# Side-chain replacements in a nanobody against PTPN20

The nanobody was modelled against a surface of loops on human tyrosine-protein phosphatase non-receptor type 20 (PTPN20), where isoleucines and tyrosines lay among charged and polar residues. All structures and binding outcomes here were predicted by a model, and none was measured experimentally.

Target sequence: IMQEFMALELKNLPGEFNSGNQPSNREKNRYRDILPYDSTRVPLGKSKDYINASYIRIVNCGEEYFYIATQGPLLSTIDDFWQMVLENNSNVIAMITREIEGGIIKCYHYWPISLKKPLELKHFRVFLENYQILQYFIIRMFQVVEKSTGTSHSVKQLQFTKWPDHGTPASADSFIKYIRYARKSHLTGPMVVHCSAGIGRTGVFLCVDVVFCAIVKNCSFNIMDIVAQMREQRSGMVQTKEQYHFCYDIVLEV

Starting nanobody: QVQLQESGGGLVQPGGSLRLSCAASGFTFSDYAMSWVRQAPGEGREWVSSISSSGGSTYYADSVKGRFTIARDNVKNTLYLLMDSLKSDDTAVYYCAKEGLTLEYGDYSPLEGYFDYWGQGTQVTVSS

Folding the sequences together gives this model.
């Protein structure tokens, strides 16, 4: 496991970060050094505007798994985040962070505050229709209404609330249940998955989701290969050796 | 080990009052925002009220605003909900819930209810 992680860390991947490094876009990044590749970044609208988000396609046993890996939204990027979700027709948002951890803001509150007051965006309204608080994660159902047509789109947000400030969860069982529920909830578009930076916990989620799908189909899988594919499309996915080891720990419990 | 124990529920007539308490242990109570959440029979959970870690900011759902008061005693590690002018619609199991982080930043959202832990609940029944 350690030798595999070191091999992934030593691999130099070609790629450029020109869009994220433009002066006008630097304030749209939560972390200065964590940027999407130009080739895989998610464009916004016809002008292909910038958001810190990457398309991730993982292939295993002839099956393709499609995600958007992104940072936790900033106050200034909330409109952009919802535009991305809607333009890609995503119905699931997996949020693997609390808003504040250890006194540090990890993700801004980007959804409607109350059941009565929608979030007003430029072209859409986002309504909180329902929520359910479970022991390890919160389920929120949103209805997004396009102002010009009155058509509506359903989005389910799943917030995992038990990731410790340091390291990985002591029990894999809660995270396993969370991932399985997210996969079961998926209907359309790429799953949008984020934590704070969109590479660490997000990478673990993607890896384990692909492995679970492979196990269900009695297909082979290779965790190192899955992580290597992710890292080609968003730099530094699965950020620490502890996170990498946790991917193996989860698989052993299944 | 974090433990939250609610008490003070019971049967009360419309227009009556109750005071709920939640005894907290296993964590530094004064570091965390706390909330009350209720669940009526056959319905989903509904956020009721939140209080910042210091007690300086309080938040209420529109359905209880002006009738309920949230309070905390950081010396006794106890959360309270003072309920006045109770209505039949207030009948529910009331849960005390611990948030994972301090919510000292003003307009932050009591409706998210980002709970690490919650108690077993206390029944409130408003009936004639």
């Amino acid at each position: 496991i350690m030798q595999e992680f070191m091999a992934l860390e030593l691999k130099n991947l070609p790629g450029e970060f020109n869009s994220g490094n433009q002066p006008s876009n630097r304030e749209k990044n939560r972390y200065r050094d964590i940027l999407p590749y130009d080739s895989t970044r998610v464009p916004l609208g016809k002008s292909k505007d910038y958001i810190n988000a990457s398309y991730i396609r993982i292939v295993n046993c002839g099956e393709e798994y499609f995600y958007i890996a992104t940072q936790g939204p900033l106050l200034s990027t909330i409109d952009d985040f919802w535009q991305m979700v809607l333009e890609n027709n995503s119905n699931v948002i997996a949020m693997i962070t609390r808003e504040i951890e250890g006194g540090i803001i990890k993700c801004y509150h980007y959804w409607p505050i109350s059941l009565k007051k929608p979030l007003e965006l430029k072209h859409f309204r986002v309504f909180l229709e329902n929520y359910q608080i479970l022991q390890y994660f919160i389920i929120r159902m949103f209805q997004v209404v396009e102002k010009s047509t009155g058509t509506s789109h359903s989005v389910k947000q799943l917030q995992f609330t038990k990731w410790p400030d340091h390291g990985t969860p002591a029990s894999a069982d809660s995270f396993i249940k969370y991932i399985r529920y997210a996969r079961k909830s998926h209907l359309t578009g790429p799953m949008v998955v984020h934590c704070s930076a969109g590479i660490g916990r997000t990478g673990v989620f993607l890896c384990v989701d692909v492995v679970f799908c492979a196990i269900v189909k009695n297909c082979s899988f290779n965790i190192m290969d899955i992580v290597a594919q992710m890292r080609e499309q968003r730099s530094g996915m699965v950020q620490t050796k502890e996170q990498y080891h946790f991917c193996y720990d989860i698989v052993l419990e299944v | 080990q974090v433990q939250l124990q609610e008490s003070g529920g019971g049967l009360v007539q419309p227009g009556g009052s109750l005071r709920l308490s939640c005894a907290a242990s296993g964590f530094t109570f004064s570091d965390y925002a706390m909330s009350w959440v209720r669940q009526a029979p056959g319905e989903g959970r509904e956020w009721v009220s939140s209080i910042s870690s210091s007690g300086g900011s309080t938040y209420y759902a529109d359905s209880v605003k002006g009738r309920f008061t949230i309070a905390r005693d950081n010396v006794k590690n106890t959360l309270y909900l003072l309920m006045d002018s109770l209505k039949s619609d207030d009948t529910a199991v009331y849960y005390c819930a611990k948030e994972g982080l301090t919510l000292e930043y003003g307009d932050y959202s009591p409706l998210e209810g980002y709970f690490d832990y919650w108690g077993q609940g206390t029944q409130v029944t408003v009936s004639s």

Residues were numbered sequentially along each chain, without an antibody numbering scheme. Each mutant was made from and compared with the reference, meaning the best design so far. The first reference was the starting nanobody, which the model could not place reliably on the target.

## CDR2 positions 53 and 57

The replacement S53Y in CDR2 ranked just as poorly as the starting design, which remained the reference. Neither serine nor tyrosine gave a dependable pose, so there were no contacts to compare.

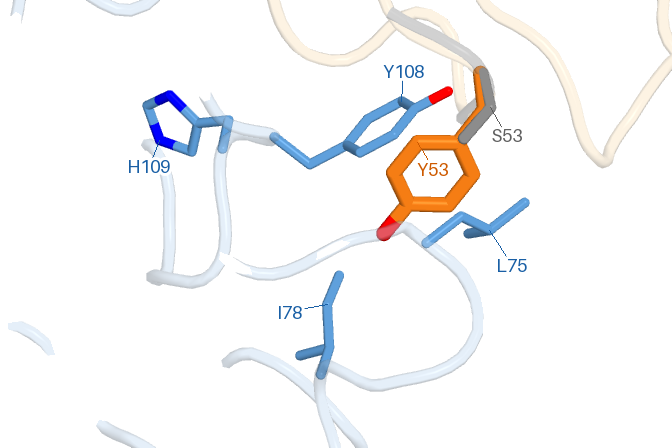
S53Y, with the old binder laid onto the new pose, showing the old side chain in gray, the new one in orange and target Leu75, Ile78, Tyr108 and His109 in blue. Throughout, dashed lines are the polar contacts of just the one model drawn; the description keeps to bonds found in a majority of the models.

S57Y, in the same loop, was predicted to bind far better and became the reference. The nanobody now had a defined pose, with its Tyr57 lying against target Leu75, Tyr108 and His109 and hydrogen bonding to the His109 backbone. The large ring probably supplied a packing surface that serine was too small to offer.

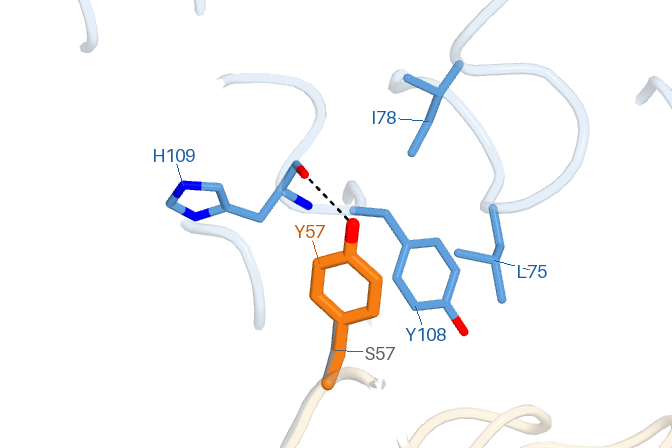
S57Y near target Leu75, Ile78, Tyr108 and His109, with the old binder superposed on the new pose.

## CDR2 together with CDR3

The mutant combining S52N, Y59I and T102Q ranked far lower and was dropped. In the reference, binder Ser52 had rested on target Tyr108, and binder Thr102 had grazed target Arg32. Binder Tyr59 had packed against target Glu99, Ile100 and Ile105 and hydrogen bonded to that glutamate. The mutant had no reliable pose. Isoleucine lacks both the ring and the hydroxyl of tyrosine, a plausible cause that could not be separated from the other replacements.

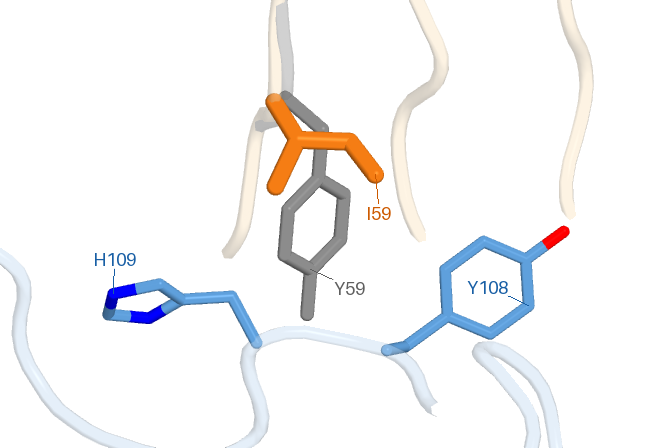
Y59I with target Tyr108 and His109, the old binder overlaid on the new pose.

With Y57S, T102H and D107Y, the nanobody was much less likely to bind, by the model, and the reference stood. No dependable pose remained. Binder Thr102 and Asp107 had only brushed target Arg32 and His166, respectively, so removal of the Tyr57 ring that had established the pose was the likeliest explanation.

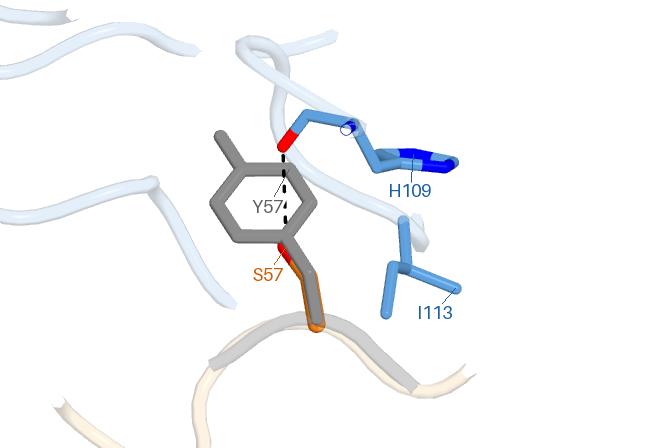
Y57S with target His109 and Ile113, the old binder superposed on the new pose.

S50M, Y105A and D107Y together were predicted to destabilize the complex greatly and were not kept. Binder Tyr105 had nestled among target Tyr31, Ile34, Ala197, Ile199 and Gln239, hydrogen bonding to Gln239 and, through its backbone, to target Asp33. Binder Ser50 and Asp107 had made only marginal contacts. Alanine could hardly fill that largely hydrophobic site, which may explain why the model no longer settled on a pose, although Y105A was never tested alone.

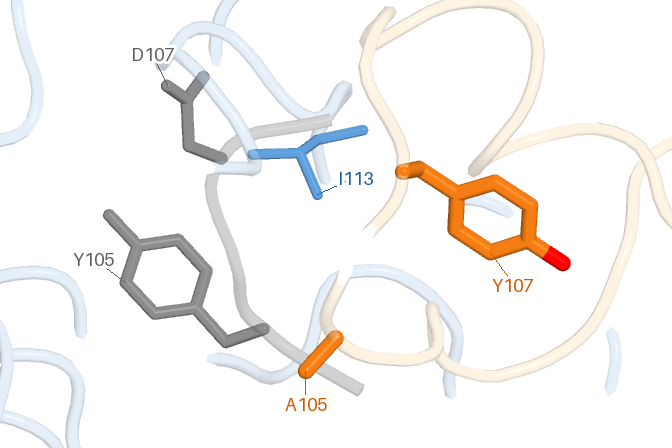
Y105A and D107Y with target Ile113, the old binder overlaid on the new pose.

Pairing S53Y with T102H gave far worse predicted binding, leaving the reference unchanged. Binder Tyr53 packed against target Leu75, which serine had scarcely reached, and binder His102 lay against target Arg26. However, binder Ser52 lost target Tyr108, while binder Tyr57 exchanged target Leu75 and Tyr108 for Ile113. The added ring may have displaced its CDR2 neighbours.

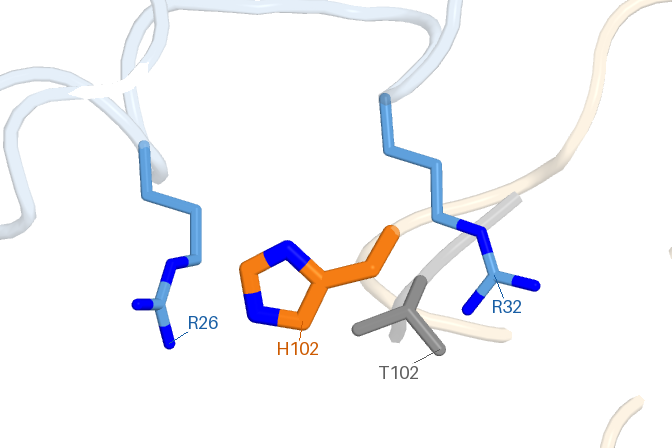
T102H with target Arg26 and Arg32.

The combination of Y57S, E99Y and T102H ranked far below the reference and was discarded. In CDR3, binder Glu99 had only skimmed target Ile105, whereas Tyr99 packed against target Gly103 and Ile105 and hydrogen bonded to the Gly103 backbone. Binder His102 met target Arg26 and formed a backbone hydrogen bond to target Arg32. Binder Ser57, though, held no steady contact, and binder Ser52, Glu104 and Tyr108 also lost packing. The gains apparently could not offset these losses.

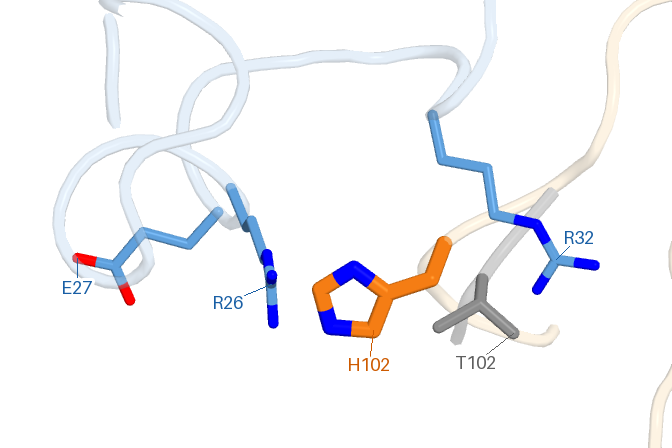
T102H with target Arg26, Glu27 and Arg32.

## Positions 50 and 52 and the surrounding loops

S50V, S52Y, L101S and T102H were jointly predicted to stabilize the complex slightly, and all four passed into the reference. Binder Val50 packed against target Ile100, which serine had only grazed, and binder Tyr52 extended its position's reach from target Tyr108 to Ile100 and Ile105. In CDR3, His102 met target Arg26, while position 101 had no steady contact before or after. Binder Tyr57 traded target Leu75 for Ile113, and binder Tyr59 lost its hydrogen bond to target Glu99. Better coverage of the hydrophobic isoleucines may have narrowly outweighed the losses, but no single replacement could be credited.

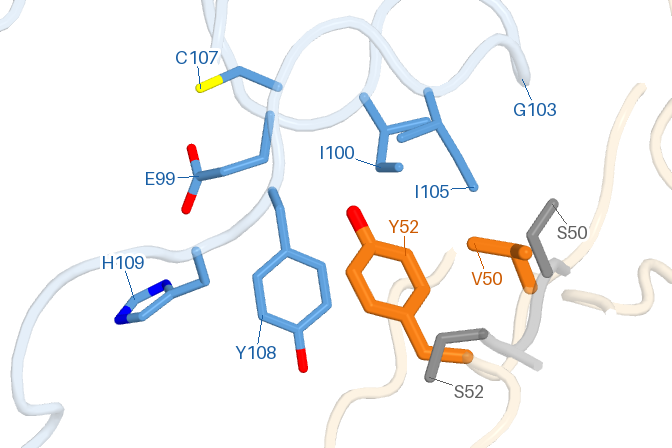
S52Y and S50V with target Glu99, Ile100, Ile105 and Tyr108 and their neighbours.

A mutant carrying Y52S and E99Y was far less likely to bind, by the model, and was set aside. Binder Tyr52 had covered target Ile100, Ile105 and Tyr108, while binder Glu99 had lightly touched Ile105. Without a reliable new pose, the contacts could not show whether the lost ring or the added one mattered more.

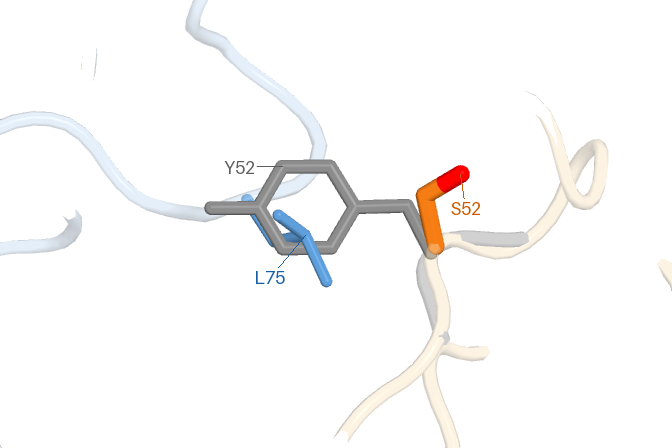
Y52S with target Leu75, the old binder superposed on the new pose.

Y52S with A61E and G106D was predicted to bind much worse, so the reference was retained. Binder Ser52 kept target Tyr108 but lost the isoleucines, and framework position 61 still made no steady contact. Binder Asp106 brushed target Gln239, where glycine had held no contact, and binder Asp107 now packed against that glutamine, while binder Leu103 lost target Tyr31. Exchanging a flexible glycine for a charged residue may have shifted CDR3 unfavorably.

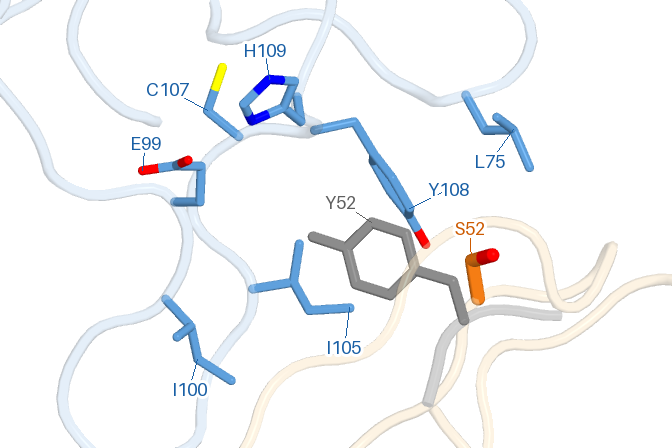
Y52S with target Leu75, Ile100, Ile105 and Tyr108 and their neighbours.

The mutant with D31R, V50S and G106A ranked slightly higher and became the reference. Position 31 in CDR1 had no steady contact as either residue. The restored binder Ser50 only skimmed target Ile100 and Gly103, and binder Ala106 just reached target Gln239. Binder Tyr59 regained its hydrogen bond to target Glu99, whereas binder Tyr52 lost target Ile100 and binder Tyr108 lost target Ile104. This mixed exchange did not clearly explain the small gain.

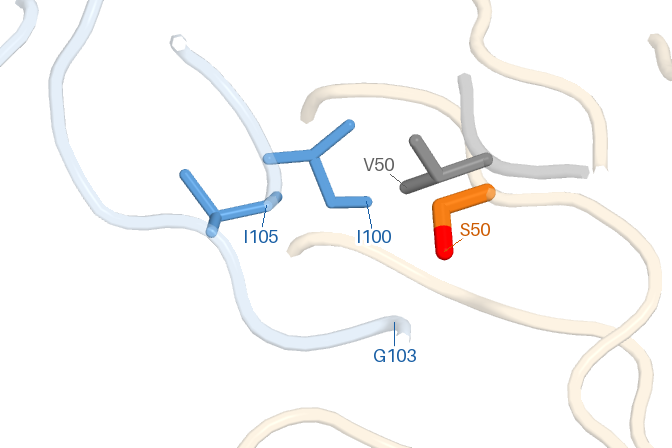
V50S with target Ile100, Gly103 and Ile105.

## The surfaces near target Tyr108 and Gln239

Y52L left predicted binding about the same, and the reference kept its tyrosine. Leucine packed against target Ile105 and Tyr108 as the ring had, suggesting that aromaticity was not required here. Binder Ser54 gained a hydrogen bond to target Tyr108, and binder Trp47 and Tyr108 added packing, without evident benefit.

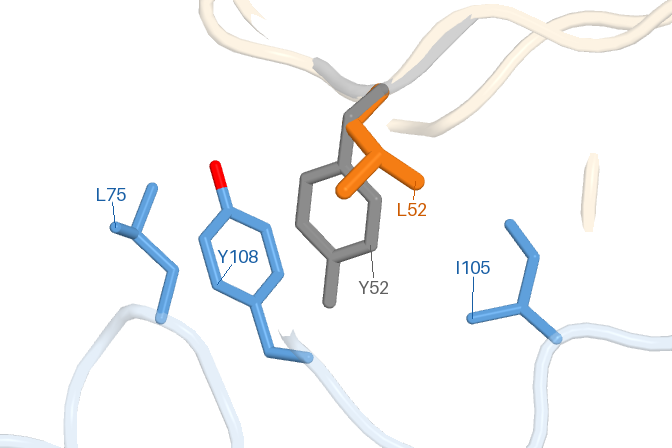
Y52L with target Leu75, Ile105 and Tyr108.

Together, Y52S, A106D and D107S were predicted to destabilize the complex severely and were not carried forward. Binder Asp106 packed against target Cys195 and Gly200 and hydrogen bonded to the backbones of target Ser196 and Gly200. Binder Ser107 made only glancing contacts, binder Ser52 lost target Ile105, and binder Leu103 again lost target Tyr31. Backbone amides suit a carboxylate, but reaching them may have pulled CDR3 out of position.

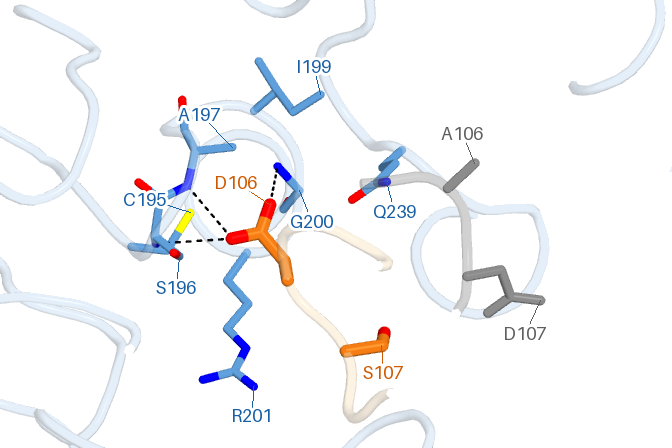
A106D and D107S with target Cys195, Ser196, Gly200, Arg201 and Gln239, the old binder overlaid on the new pose.

Y52S alone ranked about level with the reference, which stayed in place. Serine kept target Tyr108 and lost Ile105, which binder Tyr59 picked up while giving up its hydrogen bond to target Glu99. Binder Tyr57 moved from target Ile113 to Leu75 and hydrogen bonded to the target His109 backbone. These neighbours seemed to compensate. The preceding mutant's decline therefore probably involved A106D or D107S, and the earlier declines with Y52S could not simply be blamed on the missing ring.

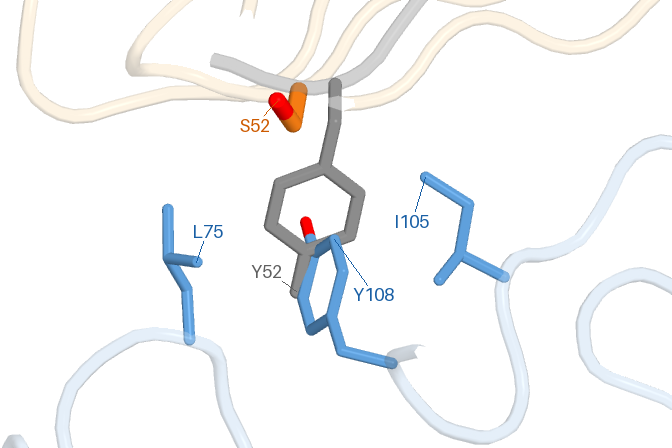
Y52S with target Leu75, Ile105 and Tyr108.

## The whole interface

The best design carried D31R, S52Y, S57Y, L101S, T102H and G106A. It ranked far higher than the starting nanobody, and its interface was predicted with confidence.

Final nanobody: QVQLQESGGGLVQPGGSLRLSCAASGFTFSRYAMSWVRQAPGEGREWVSSIYSSGGYTYYADSVKGRFTIARDNVKNTLYLLMDSLKSDDTAVYYCAKEGSHLEYADYSPLEGYFDYWGQGTQVTVSS

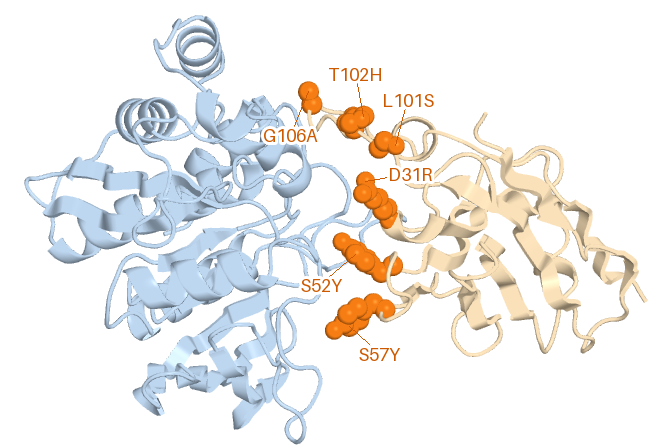
The final complex, with the target in pale blue, the binder in pale orange and side chains that differ from the start as orange spheres.

The predictions most clearly favored tyrosine at binder position 57, the only replacement to give a large gain alone, which finally rested on target His109 and Ile113. They also appeared to favor tyrosines that combined packing with hydrogen bonding at position 59, against target Glu99 and Ile100, and at position 105, among target Tyr31, Ile34, Ala197, Ile199 and Gln239. Both were replaced only in combination with other changes.

In the favored interface, the binder's hydrophobic and aromatic Trp47, Leu111 and Tyr114 covered the target loop from Ile100 to Ile105. Target Arg32 met binder His102, shared a backbone hydrogen bond with binder Leu103 and formed a salt bridge with binder Glu104, despite the nearby like charge of target Asp33. Of these binder positions, only 102 was varied. Position 52 was permissive, accepting tyrosine, leucine or serine in the final design.

The predictions disfavored mutants that removed binder Tyr57, Tyr59 or Tyr105, or that introduced aspartate at 106 or tyrosine at 99 or 107, although none of those changes was isolated in the losing mutants. Tyrosine at 53 brought no benefit in either setting. Overall, they favored keeping the aromatic contacts on both sides of the site over adding new contacts at their neighbours' expense.